Engineer: The target is a beta-glucosidase from asterids, possibly just one domain of it: MLRLLAGKLSGGVNEAGIKYYNNLINELLANGLQPYVTIFHWDVPQALEEAYGGFLSPKIVADFQDFANLCFERFGDRVKHWITLNEPWTFAVTSYDYGTTAPGRCSTWRNNNCTGGDSATEPYIVTHYQILAHAAAAKVV

The starting design is a 65-residue minibinder: REHRFTKEKMEMFEKWMEEDLEVLKEIDEDDDDDDDDDREERIFFYFEILQLLQFFLEFWRRFRS

A model of the two together, with the target as the first chain:
Amino acid sequence: MLRLLAGKLSGGVNEAGIKYYNNLINELLANGLQPYVTIFHWDVPQALEEAYGGFLSPKIVADFQDFANLCFERFGDRVKHWITLNEPWTFAVTSYDYGTTAPGRCSTWRNNNCTGGDSATEPYIVTHYQILAHAAAAKVV
Amino acid sequence: REHRFTKEKMEMFEKWMEEDLEVLKEIDEDDDDDDDDDREERIFFYFEILQLLQFFLEFWRRFRS
Repeated sequence: MLRLLAGKLSGGVNEAGIKYYNNLINELLANGLQPYVTIFHWDVPQALEEAYGGFLSPKIVADFQDFANLCFERFGDRVKHWITLNEPWTFAVTSYDYGTTAPGRCSTWRNNNCTGGDSATEPYIVTHYQILAHAAAAKVV
Repeated sequence: REHRFTKEKMEMFEKWMEEDLEVLKEIDEDDDDDDDDDREERIFFYFEILQLLQFFLEFWRRFRS
């Protein structure tokens, strides 16, 4: 569901996206399936990456909580299985140590094509803020 | 290669690890009474987060001494 932020919620709530997911959830239930919803799937909106650096910043915690709360308010009557973060260890490593997934950050000795970063510290910085964001989301889900 | 952190960085990460553990403990304690149907999802949830804590813990063990 954080995918609703990854290009459509950068200017606010995308009601068309919410309608799409409502229809999907209702269809799954009609077929006897239980929806499992992942709030964040490595898709920090570009506006947040540009504004404060996404998960490198403590500011992500409140924004993550707000998004989780929106998801819970809109879908919580039907979705009983929530995952805050998809593979958070892999996200920290591939995005901020190896630089192979967005936002593609690493030290230059790792890969010259990274957009910036520091493989020695940034994976641990984003790990910290993922944990804080998870805790904040768990409070509202 | 990540063999040299300043003392200030090491202290910061150690403090962060303590904060992360405390925050995760608060969630567990607050949710115990309300989680009968959600307990399995929360275990799955915490399993991925525990991998993040193990990542910090392995870092700290390797570079503490």

What does the site look like?

Analyst: A target helix from Pro123 to Lys139 offers aromatic rings, aliphatic side chains and two histidines, His128 and His134. Nearby lie a loop from Lys80 to Glu87 and a hydrophobic patch of Pro88, Trp89 and Val93. All structures and changes in binding here are computed, not measured. Each step is compared with the template, the best design so far. That is initially the starting design, which has no reliable placement on the target.

Engineer: What does Asp20 to Ser, in the binder's first helix, do?

Analyst: The predicted effect is negative. Neither version settles into a dependable pose, so contacts cannot explain why.

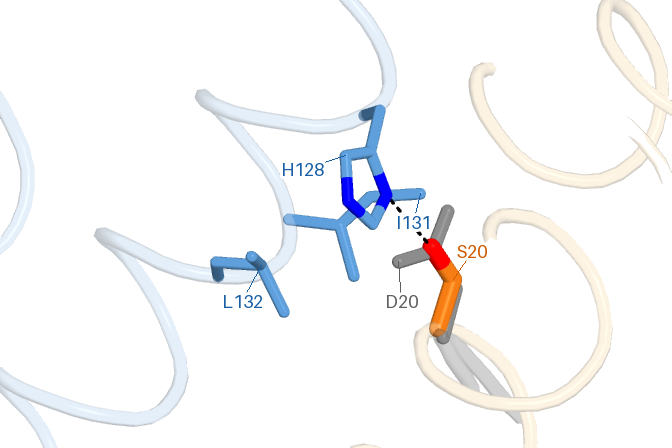
Asp20 to Ser, with the old side chain gray, the new one orange, and target His128, Ile131 and Leu132 blue. The close-ups each come from a single predicted structure, whose polar contacts are dashed; the discussion ignores those that don't recur across predictions.

Engineer: What if Asp20 to Ser comes with Trp16 to Met in the same helix and Phe5 to Tyr in a loop?

Analyst: Predicted binding is about the same, so the template stays. A pose does emerge, though. The binder's Tyr5 lies against target Ala120 and Thr121 and hydrogen-bonds to the Ala120 backbone. Met16 rests on target Ile125, His128 and Tyr129, while Ser20 hydrogen-bonds to His128 and touches Ile131.

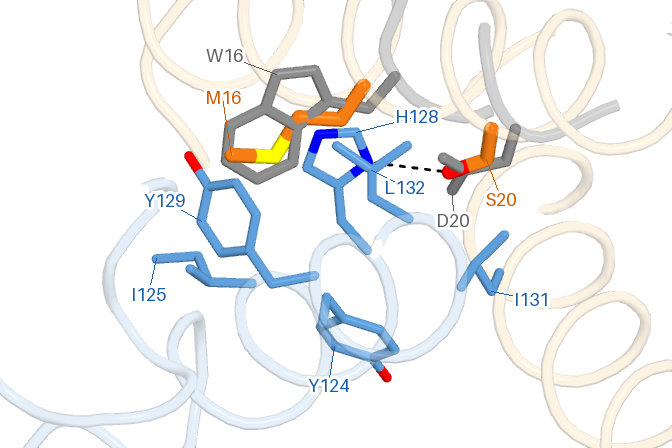
Trp16 to Met and Asp20 to Ser, with target residues including Ile125, His128, Tyr129 and Ile131.

Engineer: How about Val23 to Asp and Leu24 to Glu in the first helix, with Phe44 to Tyr in a loop?

Analyst: That set is disfavored by the calculation. There is no trustworthy pose to interpret, although trading two hydrophobic side chains for acids may make the helix harder to bury.

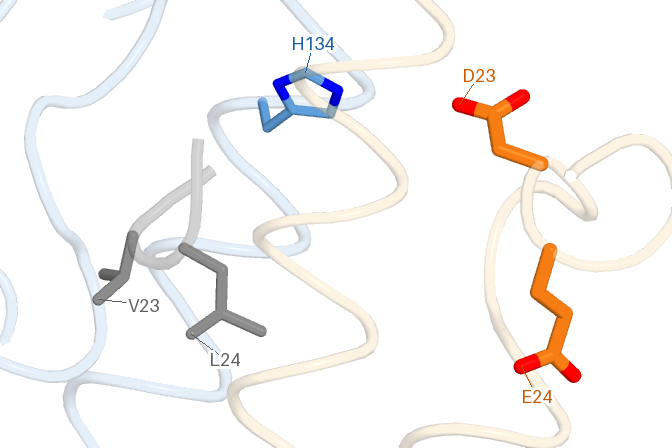
Val23 to Asp and Leu24 to Glu near target His134, with the old binder laid onto the new pose.

Engineer: And Phe5 to Tyr and Ile43 to His in the loops, with Phe55 to Trp in the second helix?

Analyst: This is expected to be a stronger binder, and it becomes the template with all three replacements. It now has a defined pose. Tyr5 hydrogen-bonds to the backbone of target Ala120, which a phenylalanine side chain cannot do. His43 pairs backbone to backbone with target Lys80 and Trp82 and leans on His81. Trp55 spreads its large ring over target Trp89, Val93 and Tyr124. Each plausibly helps, but none can be credited separately.

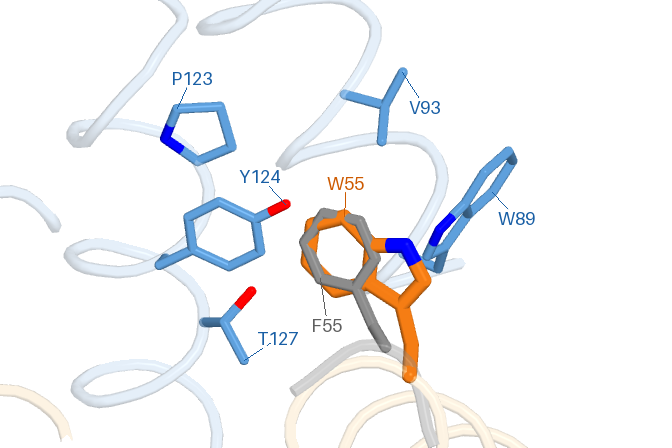
Phe55 to Trp, with target residues including Trp89, Val93 and Tyr124.

Engineer: How does Asp20 to Ser fare on this template?

Analyst: It is predicted to diminish binding. Asp20 hydrogen-bonds to target His128 and sits against both that ring and Ile131. With serine the pose becomes uncertain, perhaps because the shorter, neutral side chain engages the histidine less fully.

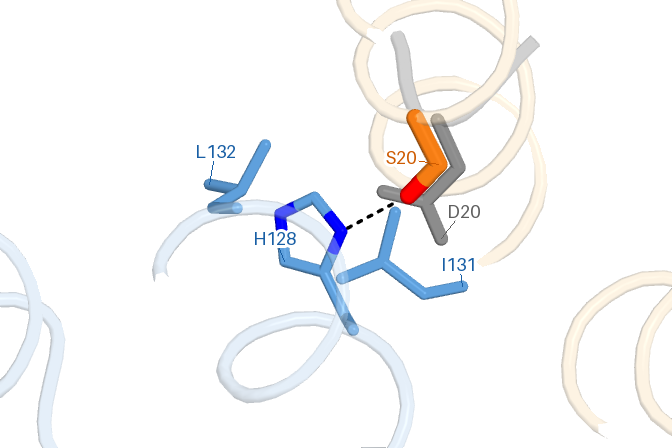
Asp20 to Ser beside target His128, Ile131 and Leu132.

Engineer: What about Glu48 to Gln in the second helix?

Analyst: The replacement is expected to reduce affinity. Glu48 hydrogen-bonds to the backbone of target Glu87 and touches Pro88, whereas the variant cannot be placed reliably. The two side chains are similar in size, so the charged carboxylate may be the better partner for that backbone.

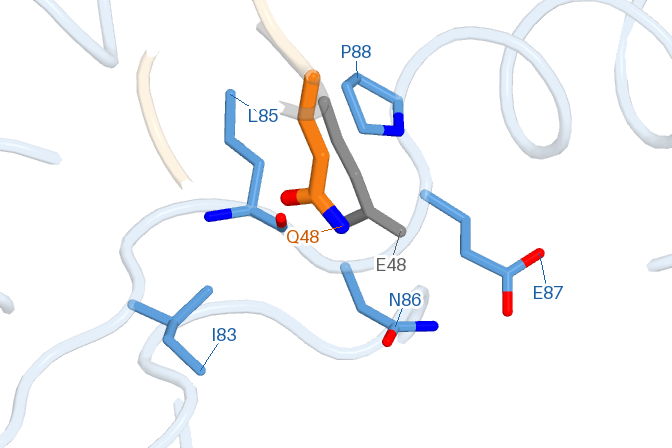
Glu48 to Gln, with target residues including Asn86, Glu87 and Pro88.

Engineer: Take Tyr5 to Asp in the loop, Glu19 to Lys in the first helix and Phe59 to Met in the second.

Analyst: The predicted effect is strongly negative, and no clear pose remains. In the template, Tyr5 holds onto target Ala120 and Thr121, Glu19 lies along His128 and Leu132, and Phe59 meets Tyr124. Removing two rings and reversing a charge could each contribute.

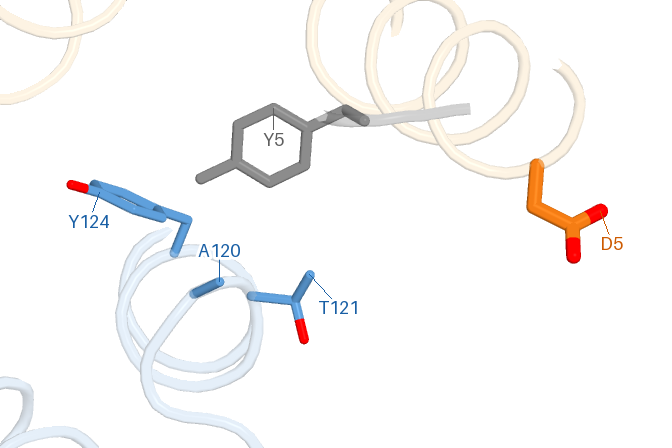
Tyr5 to Asp near target Ala120, Thr121 and Tyr124, with the variant laid onto the earlier pose.

Engineer: What happens with Glu40 to Leu, in the loop between the helices?

Analyst: The calculation disfavors it. Glu40 only grazes target Lys80, yet the variant loses its defined pose. So faint a contact does not explain the result.

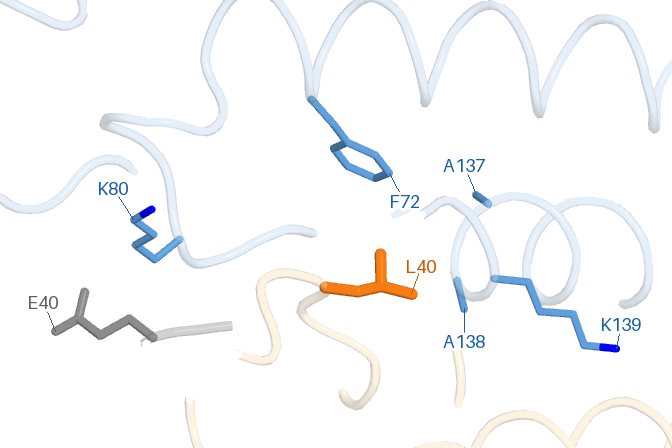
Glu40 to Leu, with the variant laid onto the earlier pose and target residues including Phe72, Lys80 and Lys139.

Engineer: And Arg42 to Leu in that loop?

Analyst: A weaker binder is expected. Arg42 rests on target Phe72 and Trp82 and hydrogen-bonds to the Val140 backbone. Leucine touches Trp82 and Ala138 but gives up Phe72 and the hydrogen bond, suggesting that this position needs reach and a polar tip.

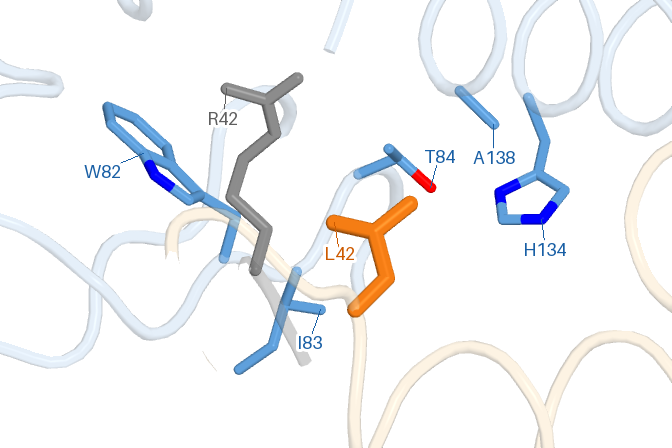
Arg42 to Leu, with the old binder laid onto the new pose and target residues including Trp82 and Ala138.

Engineer: Consider Val23 to Trp and Glu26 to Asp in the first helix, with Tyr46 to Arg in the second.

Analyst: Together they are predicted to diminish binding sharply. Val23 fits against target Leu132 and Ala135, Glu26 forms a salt bridge with Lys139, and Tyr46 lies on His134. The variant has no dependable pose. Tryptophan may be too bulky, aspartate too short, or arginine a poor substitute for a ring.

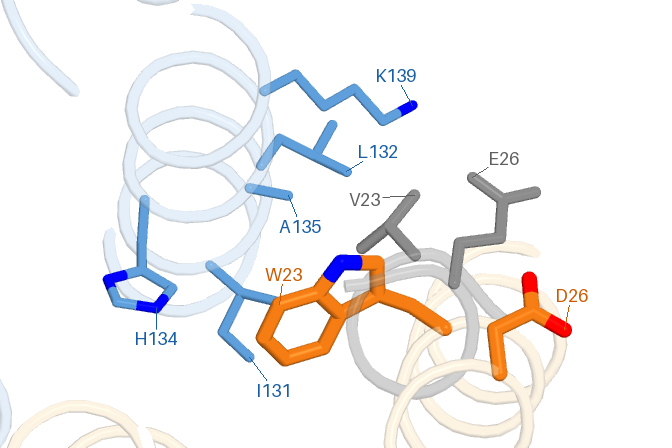
Val23 to Trp and Glu26 to Asp, with target residues including Leu132, Ala135 and Lys139.

Engineer: What of Tyr5 to Phe and His43 to Val in the loops, plus Ile49 to His in the second helix?

Analyst: This step has a negative predicted effect and leaves the placement unresolved. Phenylalanine lacks the hydroxyl for bonding to target Ala120, valine replaces the ring beside target His81, and histidine puts a polar group where Ile49 meets target His134. Any of these could be responsible.

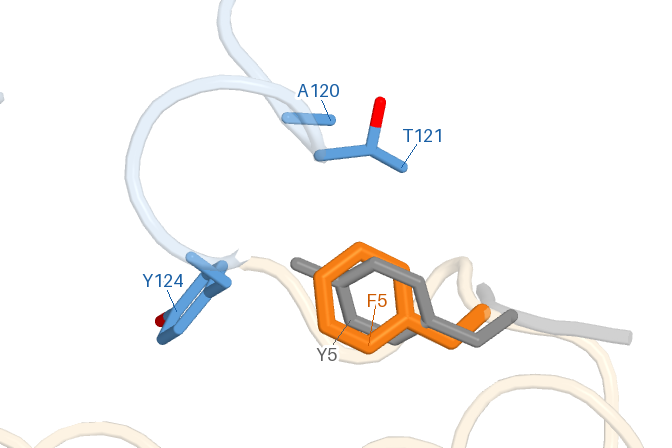
Tyr5 to Phe beside target Ala120, Thr121 and Tyr124.

Engineer: Suppose the first helix takes Lys9 to Glu, Leu24 to Ala and Ile27 to Pro.

Analyst: That is heavily disfavored by the calculation, with no credible pose. In the template, Lys9 touches target Thr121, Leu24 covers Ile131, and Ile27 covers Ala135 and Ala138. Alanine offers less hydrophobic surface and proline tends to disrupt helices, though the charge reversal may matter too.

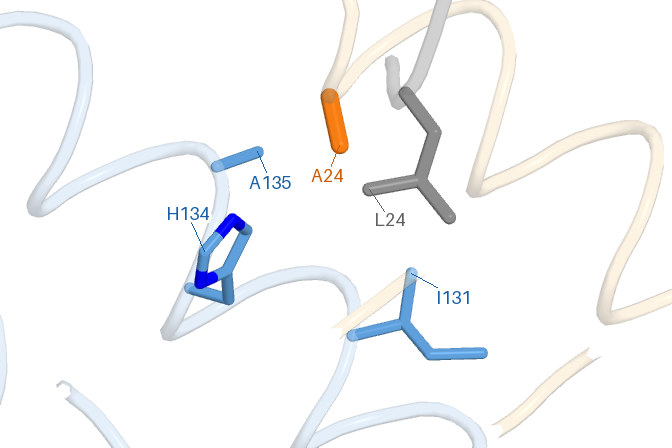
Leu24 to Ala near target Ile131, His134 and Ala135.

Engineer: How do Ile27 to Tyr, His43 to Trp and Ile49 to Lys do, spanning both helices and the loop between?

Analyst: They are expected to reduce affinity. The template's contacts with target Ala135, Ala138, His81 and His134 give way to an uncertain pose. Larger rings may crowd the interface, and lysine may bring charge to a spot better suited to a hydrophobic side chain.

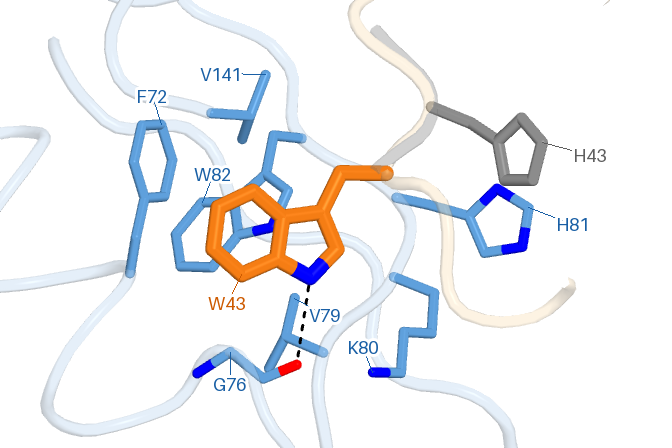
His43 to Trp, with target residues including Lys80, His81 and Trp82.

Engineer: What does Tyr46 to His do in the second helix?

Analyst: It is predicted to boost binding greatly, and it joins the template. Tyrosine simply rests on target His134, while histidine keeps that contact and adds a hydrogen bond. The binder's Phe44 also gains contact with target Ala137, and Ile49 with Ile131, although binder Phe13 leaves Thr121. The smaller ring may allow a closer fit while supplying a well-placed polar atom.

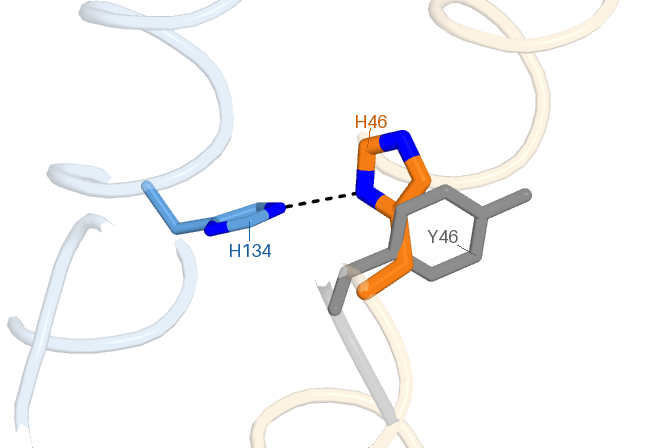
Tyr46 to His beside target His134.

Engineer: What about Asp20 to Ser and Val23 to Glu in the first helix, with Phe44 to Ile in the loop?

Analyst: This is expected to be a much weaker binder. Ser20 keeps the hydrogen bond to target His128 but no longer packs against it. Glu23 keeps target Leu132 and gains a salt bridge to Lys139, but loses Ala135. Phe44 spans target Phe72, Trp82, Thr84, Ala137 and Ala138, whereas Ile44 reaches only Ala138 and Val141. New hydrogen bonds from binder Trp16 and Glu19 to His128 apparently do not compensate.

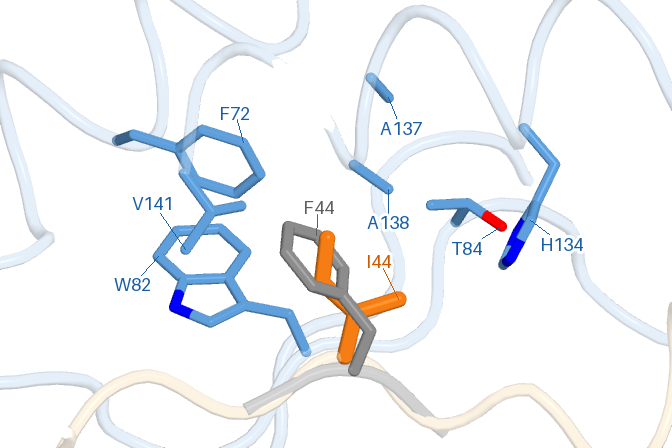
Phe44 to Ile, with target residues including Phe72, Trp82, Ala138 and Val141.

Engineer: And Phe63 to Ile, near the end of the second helix?

Analyst: The replacement is favored by the calculation and is carried into the template. Neither side chain makes lasting contact with the target, and binder Arg1 loses its contact with target Trp109, so the interface does not explain the gain.

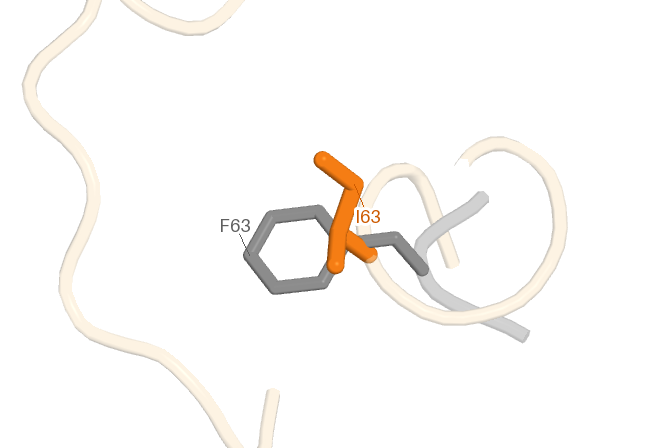
Phe63 to Ile, with no target residue close enough to be drawn.

Engineer: What does the loop replacement Phe44 to Ile do alone?

Analyst: The predicted effect is neutral, so the template keeps Phe44. Isoleucine again holds target Ala138 and gains Val141 while losing the ring's other partners. Binder Arg42 also loses target Trp82 and its bond to Val140, and His43 loses His81. The contacts do not explain this tolerance, but the result suggests that the earlier large drop owes more to Ser20, Glu23 or the combination than to Ile44 itself.

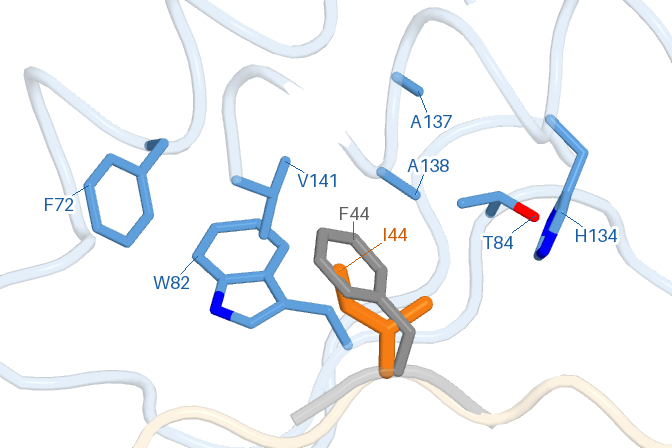
Phe44 to Ile among target residues including Phe72, Trp82, Thr84, Ala138 and Val141.

Engineer: Which design is best overall?

Analyst: The one carrying Phe5 to Tyr, Ile43 to His, Tyr46 to His, Phe55 to Trp and Phe63 to Ile. It has a confidently modelled interface and is expected to be a far stronger binder than the starting design: REHRYTKEKMEMFEKWMEEDLEVLKEIDEDDDDDDDDDREERHFFHFEILQLLQWFLEFWRRIRS

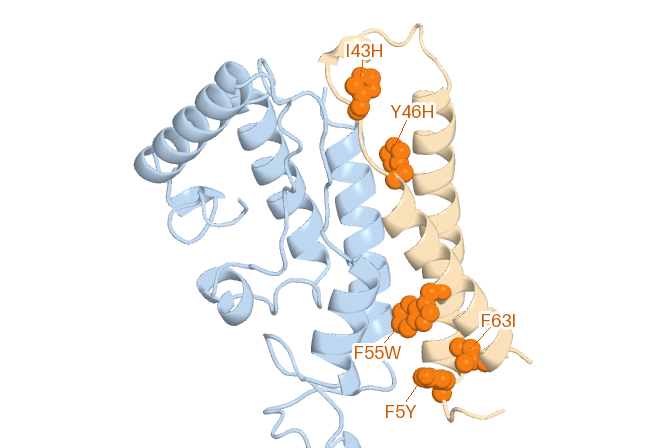
The whole final complex, with the target pale blue, the binder pale orange and side chains that differ from the start as orange spheres.

Engineer: So what does this target want from a binder?

Analyst: The predictions favor hydrophobic coverage of the target helix, with precisely placed polar partners. The binder's Trp16, Val23, Leu24 and Ile27 follow that helix from Ile125 to Ala138. Its Ile49, Leu52, Leu53, Trp55, Phe56 and Phe59 cover the same helix and the patch around target Trp89. Binder residues 43 and 45 pair their backbones with the target loop around Trp82.

Single replacements give the clearest support to histidine at binder position 46 facing target His134, aspartate at 20 facing His128, and glutamate at 48 and arginine at 42 bonding to the target backbone. Tyr5, His43 and Trp55 are favored as a group. Position 44 accepts phenylalanine or isoleucine, and Ile63 is favored without a steady contact.

The predictions argue against serine at 20, glutamine at 48, and leucine at 40 or 42. Less certainly, because those replacements come in groups, they disfavor charge, extra bulk or proline at the aliphatic contact positions.